Interviewer: A tryptophan sits on a strand of our target, the MBL fold metallo-hydrolase from Cupriavidus campinensis, in a site shared with hydrophobic strands and loop histidines.

The target sequence: MVPSHYATRIGDIEVMVISDGAIPVPANVLGTNVDSAVRDAALRGRFLPDVIDWGLNVVVVRSGGRTILIDAGMGSEMPESTRTGRLALRLKGAGIHPGTVTDVIATHIHMDHIGGLLDERLRSQMRPDLRVHVSHTDVEFFESPDFSHNTFNGIQDIIRTSARNFLDAYKSELRPFDKECQVAPGVVVTLTGGHTPGHSMVRVASGGNG

The starting 73-residue minibinder: SSSVELEIYTFFVVFFDGDGNPDLAFSVLLLERRDGELYPIVVHPERDPDTGEEYLYVYIYKDGKLVLKERRR

Co-folded model of the target and the binder:
Amino acid sequence: MVPSHYATRIGDIEVMVISDGAIPVPANVLGTNVDSAVRDAALRGRFLPDVIDWGLNVVVVRSGGRTILIDAGMGSEMPESTRTGRLALRLKGAGIHPGTVTDVIATHIHMDHIGGLLDERLRSQMRPDLRVHVSHTDVEFFESPDFSHNTFNGIQDIIRTSARNFLDAYKSELRPFDKECQVAPGVVVTLTGGHTPGHSMVRVASGGNG
Amino acid sequence: SSSVELEIYTFFVVFFDGDGNPDLAFSVLLLERRDGELYPIVVHPERDPDTGEEYLYVYIYKDGKLVLKERRR
């Protein structure tokens, strides 16, 4: 029996990491801002893989009677991805029933982070008073996305469709925030920008000023 | 009294080389802050190419390097 501790506790706040799976992607997709000559030399050396695993992770946070999912994985939004969409099963395996989830924080509106909310195995068990927190900036961007500045031509239609479906499906549950939002005691989501215009991160804090 | 904060990033790119130094990867970063000092924890899923079994690898930083703390099936 080997204990597994990728959970941590910040005071009385529990934090647990659950993997939705991974997708193999070409390494050059991720290094667009890295010097191409350096990347090409490393690949010729045969010590850097041409293909990497794109990990899709979800974090569960429990605080103040709230059970919060940070992201929700791929669901079934990319059928060719046979190694993703595992969140519903893995939540059950961790003893977390979807009906106990009070809040979802979407870090950004891409299919691999909100897709599980469109998967009926998870969605059908979600409670009617669920709150879905997402940056207002991402909501605005993904209502009419401008993909003219990215290199994802092969998947941009999937991204657009999944974002539309998510925004339509969760219109009444959405709780957009401008710069930040306290979701539970000691749990704050904050706009960072970067990957998408409304990309966000979560901070958990307890103690200190009690 | 001490303060402890955690920053949670669910989209985090880490570069590993072939002998345990960083390569290119997607992971969760749990950035724990204790009294102003940072203790990064990197969680990375990886598939065994022979069996297809996925493992969740948990790394911590020691002396400026990622060190494998545990692996879970």

How do they meet?

Designer: All structures and binding outcomes here are computed predictions, and none has been measured. That tryptophan, target Trp54, touches binder Phe11 and Phe26. The binder's first strand pairs with the target's backbone at Val202 and Val204, while binder Leu6, Ile8 and Val28 rest against hydrophobic side chains. We compare each mutant with the parent, meaning the best design so far.

Interviewer: If the binder carried F11Y/F26E, would binding get stronger?

Designer: No, predicted binding stays about the same, so we keep the parent. In a binder loop, Tyr11 trades target Trp54 and His195 for His199. Binder Glu26 gives up hydrophobic packing but hydrogen-bonds to target Asn57, and the pose shifts. Gains and losses may cancel.

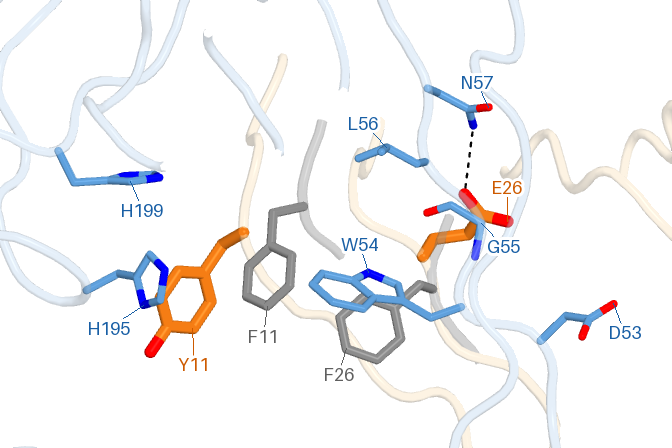
F11Y/F26E near target Trp54, Asn57 and His199, with old side chains gray, new ones orange and target residues blue. Only one of the repeated predictions is pictured each time, with dashes for its possible hydrogen bonds; the discussion ignores those that don't recur across predictions.

Interviewer: Tell me plainly whether I8H/L24W/F26L/V28W helps or harms.

Designer: It harms predicted binding greatly. No reliable pose emerges, so the new contacts are unknown. Binder Ile8 and Val28 both lie against target Val59 in the parent, where a polar histidine or bulky tryptophan may fit poorly.

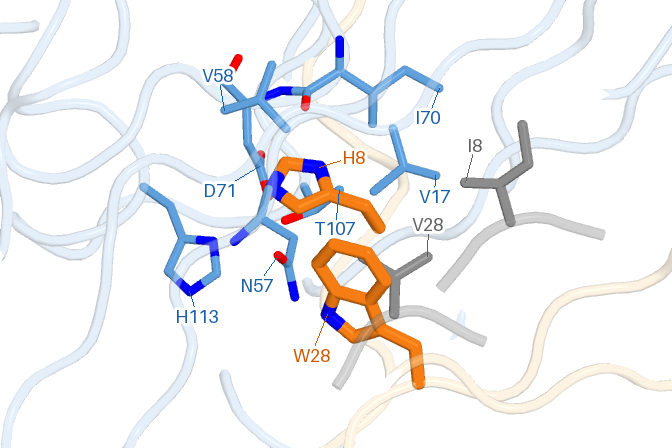
I8H and V28W laid onto the parent's pose, near target Val17, Asn57 and Ile70.

Interviewer: I'm deciding whether to order T10S/F26S. Does it bind better or worse?

Designer: Better, by prediction, and it becomes the parent. On the first strand, binder Ser10 keeps threonine's hydrogen bond to target Asp71 and adds bonds to His113 and, through its backbone, His199. On the third, binder Ser26 replaces ring packing with hydrogen bonds to target Trp54 and Asn57. The pose shifts, perhaps because small hydroxyl side chains let the strands settle against polar partners.

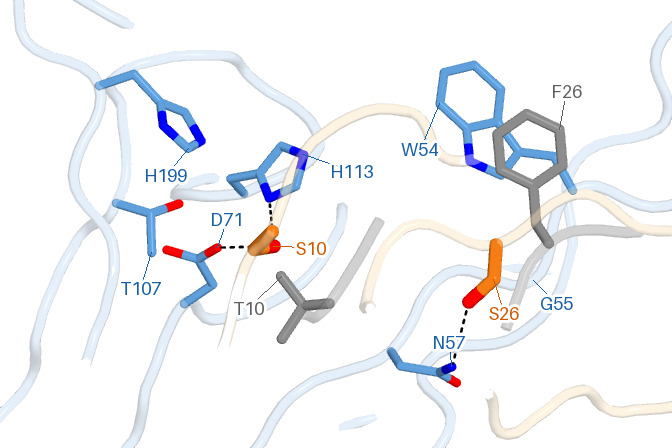
T10S/F26S with target Trp54, Asn57, Asp71 and His113.

Interviewer: Imagine the parent changed only by E7F/L24V. How would its affinity compare?

Designer: Predicted affinity is higher, and both mutations carry forward. Binder Phe7, on the first strand, keeps glutamate's contact with target Met201 and also lies against Arg203, which gains a salt bridge to binder Glu5. A ring plausibly suits those long side chains. Binder position 24 has no lasting contact before or after, though it could contribute indirectly.

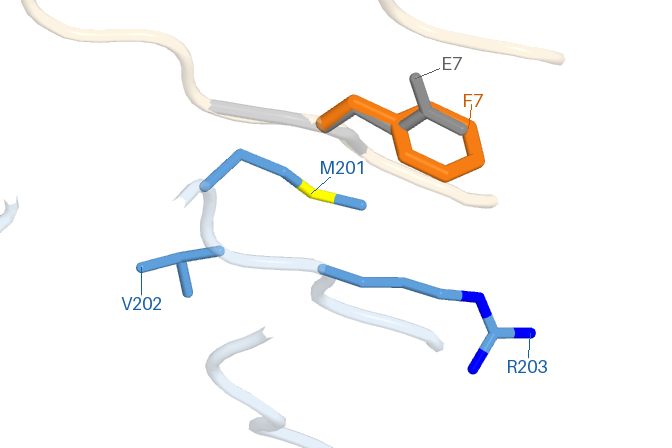
E7F beside target Met201, Val202 and Arg203.

Interviewer: Would L6H/G20A/P22D/H44L strengthen binding?

Designer: No, it is expected to weaken sharply, and the binder cannot be placed with confidence. In the parent, Leu6 touches target Ile10 and Val15, Pro22 touches target Ala27 and Leu30, and His44 bonds to target Asp53's backbone. Putting polar groups against those hydrophobic patches is a likely cost.

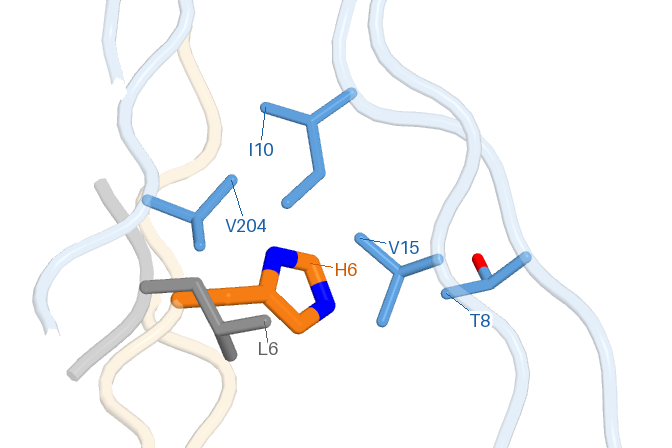
L6H among target Ile10, Val15 and Val204.

Interviewer: Does F11H/F12S/E53M/Y55R help or harm?

Designer: It harms badly in the model. The binder's loop phenylalanines cover target His195, Leu30 and Trp54, whereas His11 and Ser12 only graze the target, as do Met53 and Arg55 on the sixth strand. Binder Ser26 also loses its backbone bond to target Trp54. Little seems to replace the lost packing.

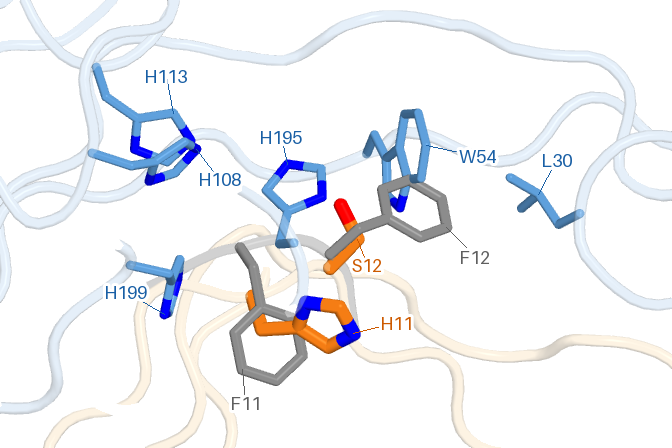
F11H and F12S near target Leu30, Trp54 and His195.

Interviewer: Suppose I order P22L/V28S. Is it better or worse than the parent?

Designer: Far worse, by prediction. In its loop, binder Leu22 leaves target Ala27 and Leu30 for Phe47, Pro49 and Ile52. On the fourth strand, binder Ser28 hydrogen-bonds to target Asn57 but loses valine's contact with Val59. Binder Ile8 loses its packing against target Val202 too, so the hydrophobic center may be loosening.

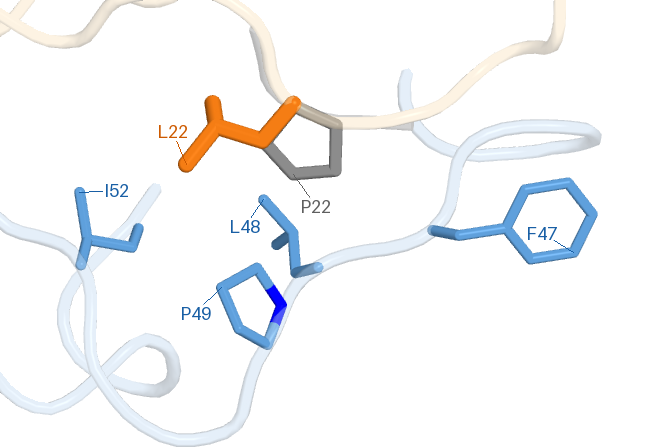
P22L near target Phe47, Pro49 and Ile52, with the parent laid onto the new pose.

Interviewer: Picture the parent with just P22H/S27H. How does affinity compare?

Designer: Computed affinity is much lower. Binder His22 loses proline's packing and finds no stable partner. Binder His27, also in a loop, reaches target His113 but gives up serine's bond to the Asn57 backbone. Binder Ser26 lets go of that asparagine as well, suggesting a disturbed hydrogen-bond network.

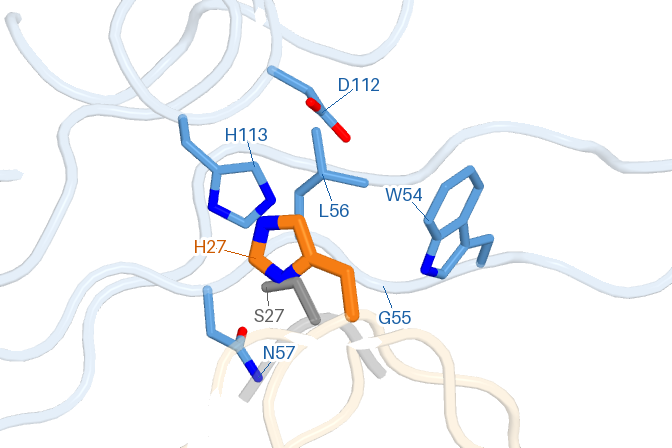
S27H with target Trp54, Asn57 and His113.

Interviewer: If the binder carried V28N/R72D, would it hold more tightly?

Designer: No, modelled binding is far weaker. Binder Asn28 still touches target Asn57 but loses Val59, again a polar group at a partly hydrophobic spot. On the seventh strand, binder Arg72 bonds to target His5's backbone and leans on Tyr6, whereas Asp72 merely brushes target Val2 and Pro3. Either mutation could be responsible.

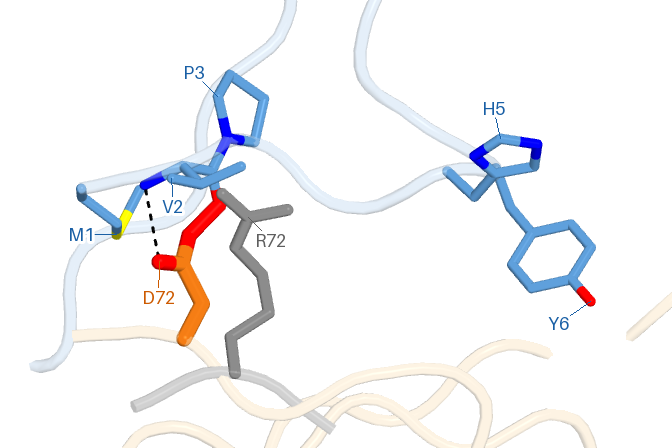
R72D near target Val2, Pro3, His5 and Tyr6.

Interviewer: Plainly, does I8Q/R47K help or harm?

Designer: It severely harms predicted binding, leaving no trustworthy pose. R47K preserves a positive charge that lies near target Arg83 in the parent. I suspect I8Q more, since it brings an amide to where isoleucine meets target Val59 and Val202, but this mutant cannot separate them.

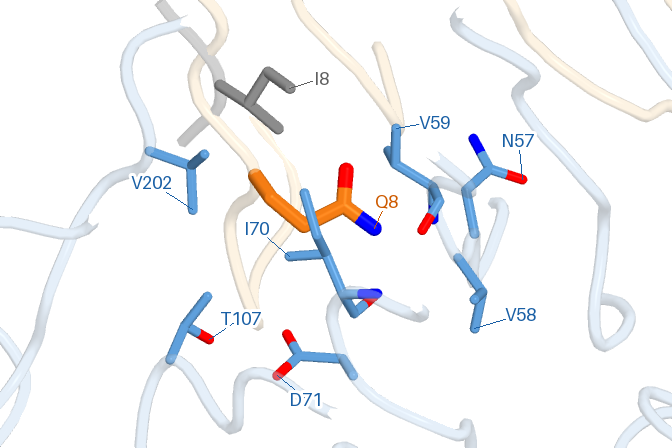
I8Q laid onto the parent's pose, near target Val59, Ile70 and Val202.

Interviewer: I'm considering F12I/S27K/R47K/E54D. Better or worse?

Designer: Much worse; expected binding drops even though binder Lys27 forms a salt bridge with target Asp112. Binder Ile12 keeps target Trp54 but loses Leu30, and the shorter binder Asp54 loses glutamate's bridge to target Arg90. Binder Lys47 has no regular partner, and Ser10 releases target Asp71. The new charge pair apparently cannot cover these losses.

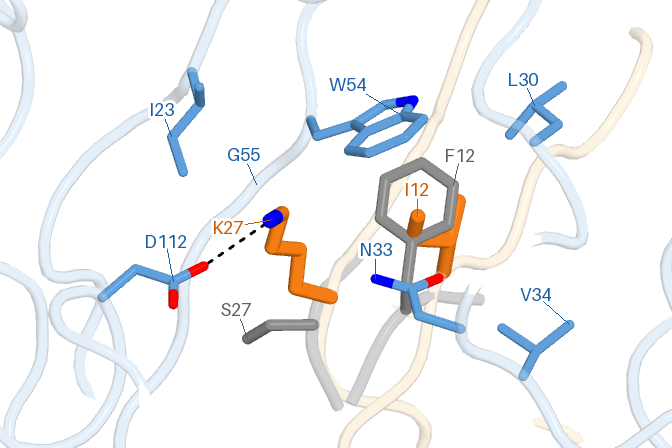
S27K and F12I with target Ile23, Leu30, Trp54 and Asp112.

Interviewer: Imagine L6R/F11R/D19Q/K69Y on the parent. Where would affinity land?

Designer: Far lower, by prediction, with no dependable structure to inspect. Arginines replace binder Leu6, which faces target Ile10 and Val15, and binder Phe11, which rests on target His195. Burying charge there would probably be costly. Binder Lys69, which bonds to target Tyr6, is replaced too.

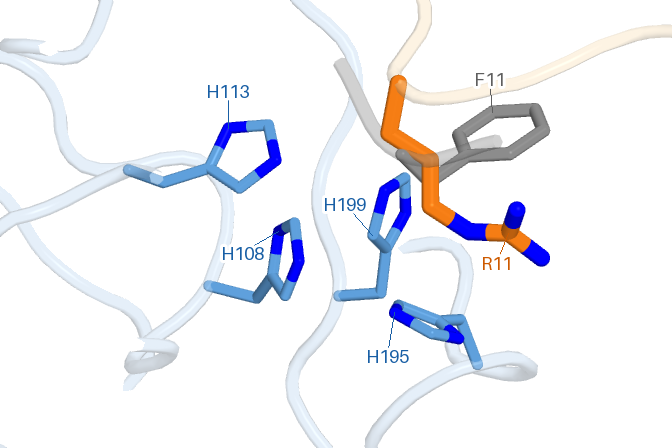
F11R near target His108, His113, His195 and His199.

Interviewer: Would binding get stronger with F12P/D23V/H44S/P45E?

Designer: Yes, it is predicted to strengthen, and this mutant becomes the parent. On the fifth strand, where proline touches target Gly55, binder Glu45 instead hydrogen-bonds to target Ser19 and forms salt bridges with Arg86 and Arg90. Binder Pro12 keeps target Trp54 and swaps Leu30 for His195. Binder Ser44 loses histidine's bond to target Asp53, and binder position 23 remains without a firm contact. An acid meeting a basic patch is an appealing explanation, though no mutant isolates it.

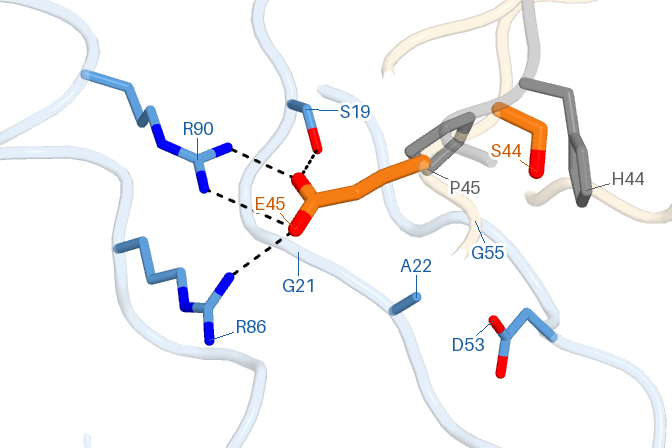
P45E and H44S with target Ser19, Asp53, Arg86 and Arg90.

Interviewer: Tell me whether S10T/P12F/S26F/E45P helps or harms.

Designer: It harms computed binding greatly. These are all starting residues restored. Binder Thr10 loses the bond to target His113, binder Phe12 loses target His195, and binder Phe26 cannot make serine's bonds to target Gly55 and Asn57. Binder Pro45 forfeits the salt bridges. That supports the parent's residues as a group, without ranking them.

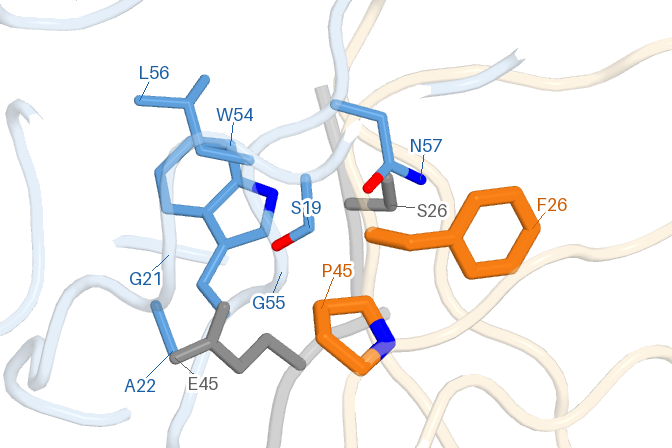
E45P and S26F near target Ser19, Trp54, Gly55 and Asn57.

Interviewer: If I order I8V/A25S, should I expect better or worse binding?

Designer: Worse; predicted binding drops, and the parent stays. Binder Val8 keeps its backbone pairing and target Val59, but touches Ile70 in place of Val202. On the third strand, binder Ser25 keeps alanine's contacts with target Trp54 and Gly55. Valine may fill the space less well, but the contacts don't clearly explain the drop.

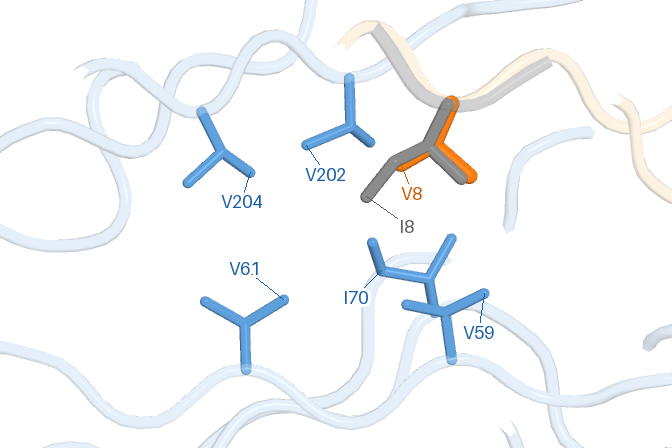
I8V among target Val59, Ile70 and Val202.

Interviewer: Which design comes out best overall?

Designer: The one combining T10S/F26S, E7F/L24V and F12P/D23V/H44S/P45E. It is predicted to bind far better than the start, with a confidently modelled interface.

Its sequence: SSSVELFIYSFPVVFFDGDGNPVVASSVLLLERRDGELYPIVVSEERDPDTGEEYLYVYIYKDGKLVLKERRR

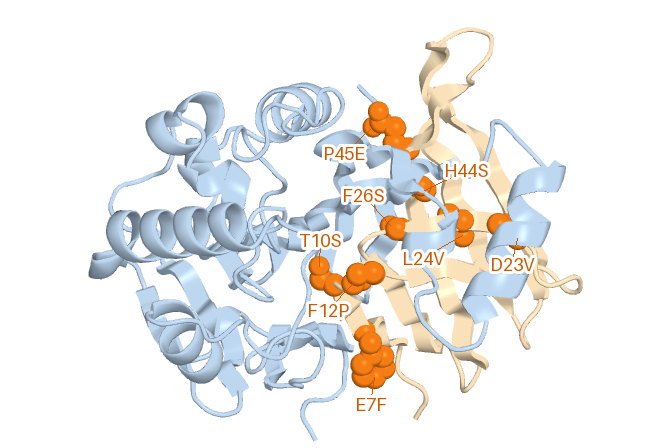
The whole final complex, with the target pale blue, the binder pale orange and side chains that differ from the start as orange spheres.

Interviewer: What does this target want from a binder?

Designer: The predictions favor a first strand paired with target Val202 and Val204, carrying hydrophobic Leu6 and Ile8, with an aromatic Phe7 across target Met201 and Arg203. Binder Val28 adds compact hydrophobic packing against target Val59.

Around that center, they favor small hydrogen-bonding side chains: binder Ser10 toward target Asp71 and His113, and binder Ser26 and Ser27 along the target strand from Trp54 to Asn57. Nonpolar rings at binder positions 11 and 12 cover target His195 and Trp54, while an acid at binder position 45 meets target Arg86 and Arg90.

They disfavor mutants that put polar or charged residues at binder positions 6, 8 or 28, enlarge Ser27 or replace Pro22, even when new contacts appear. Since every mutant combines mutations, each preference for a single position remains an inference.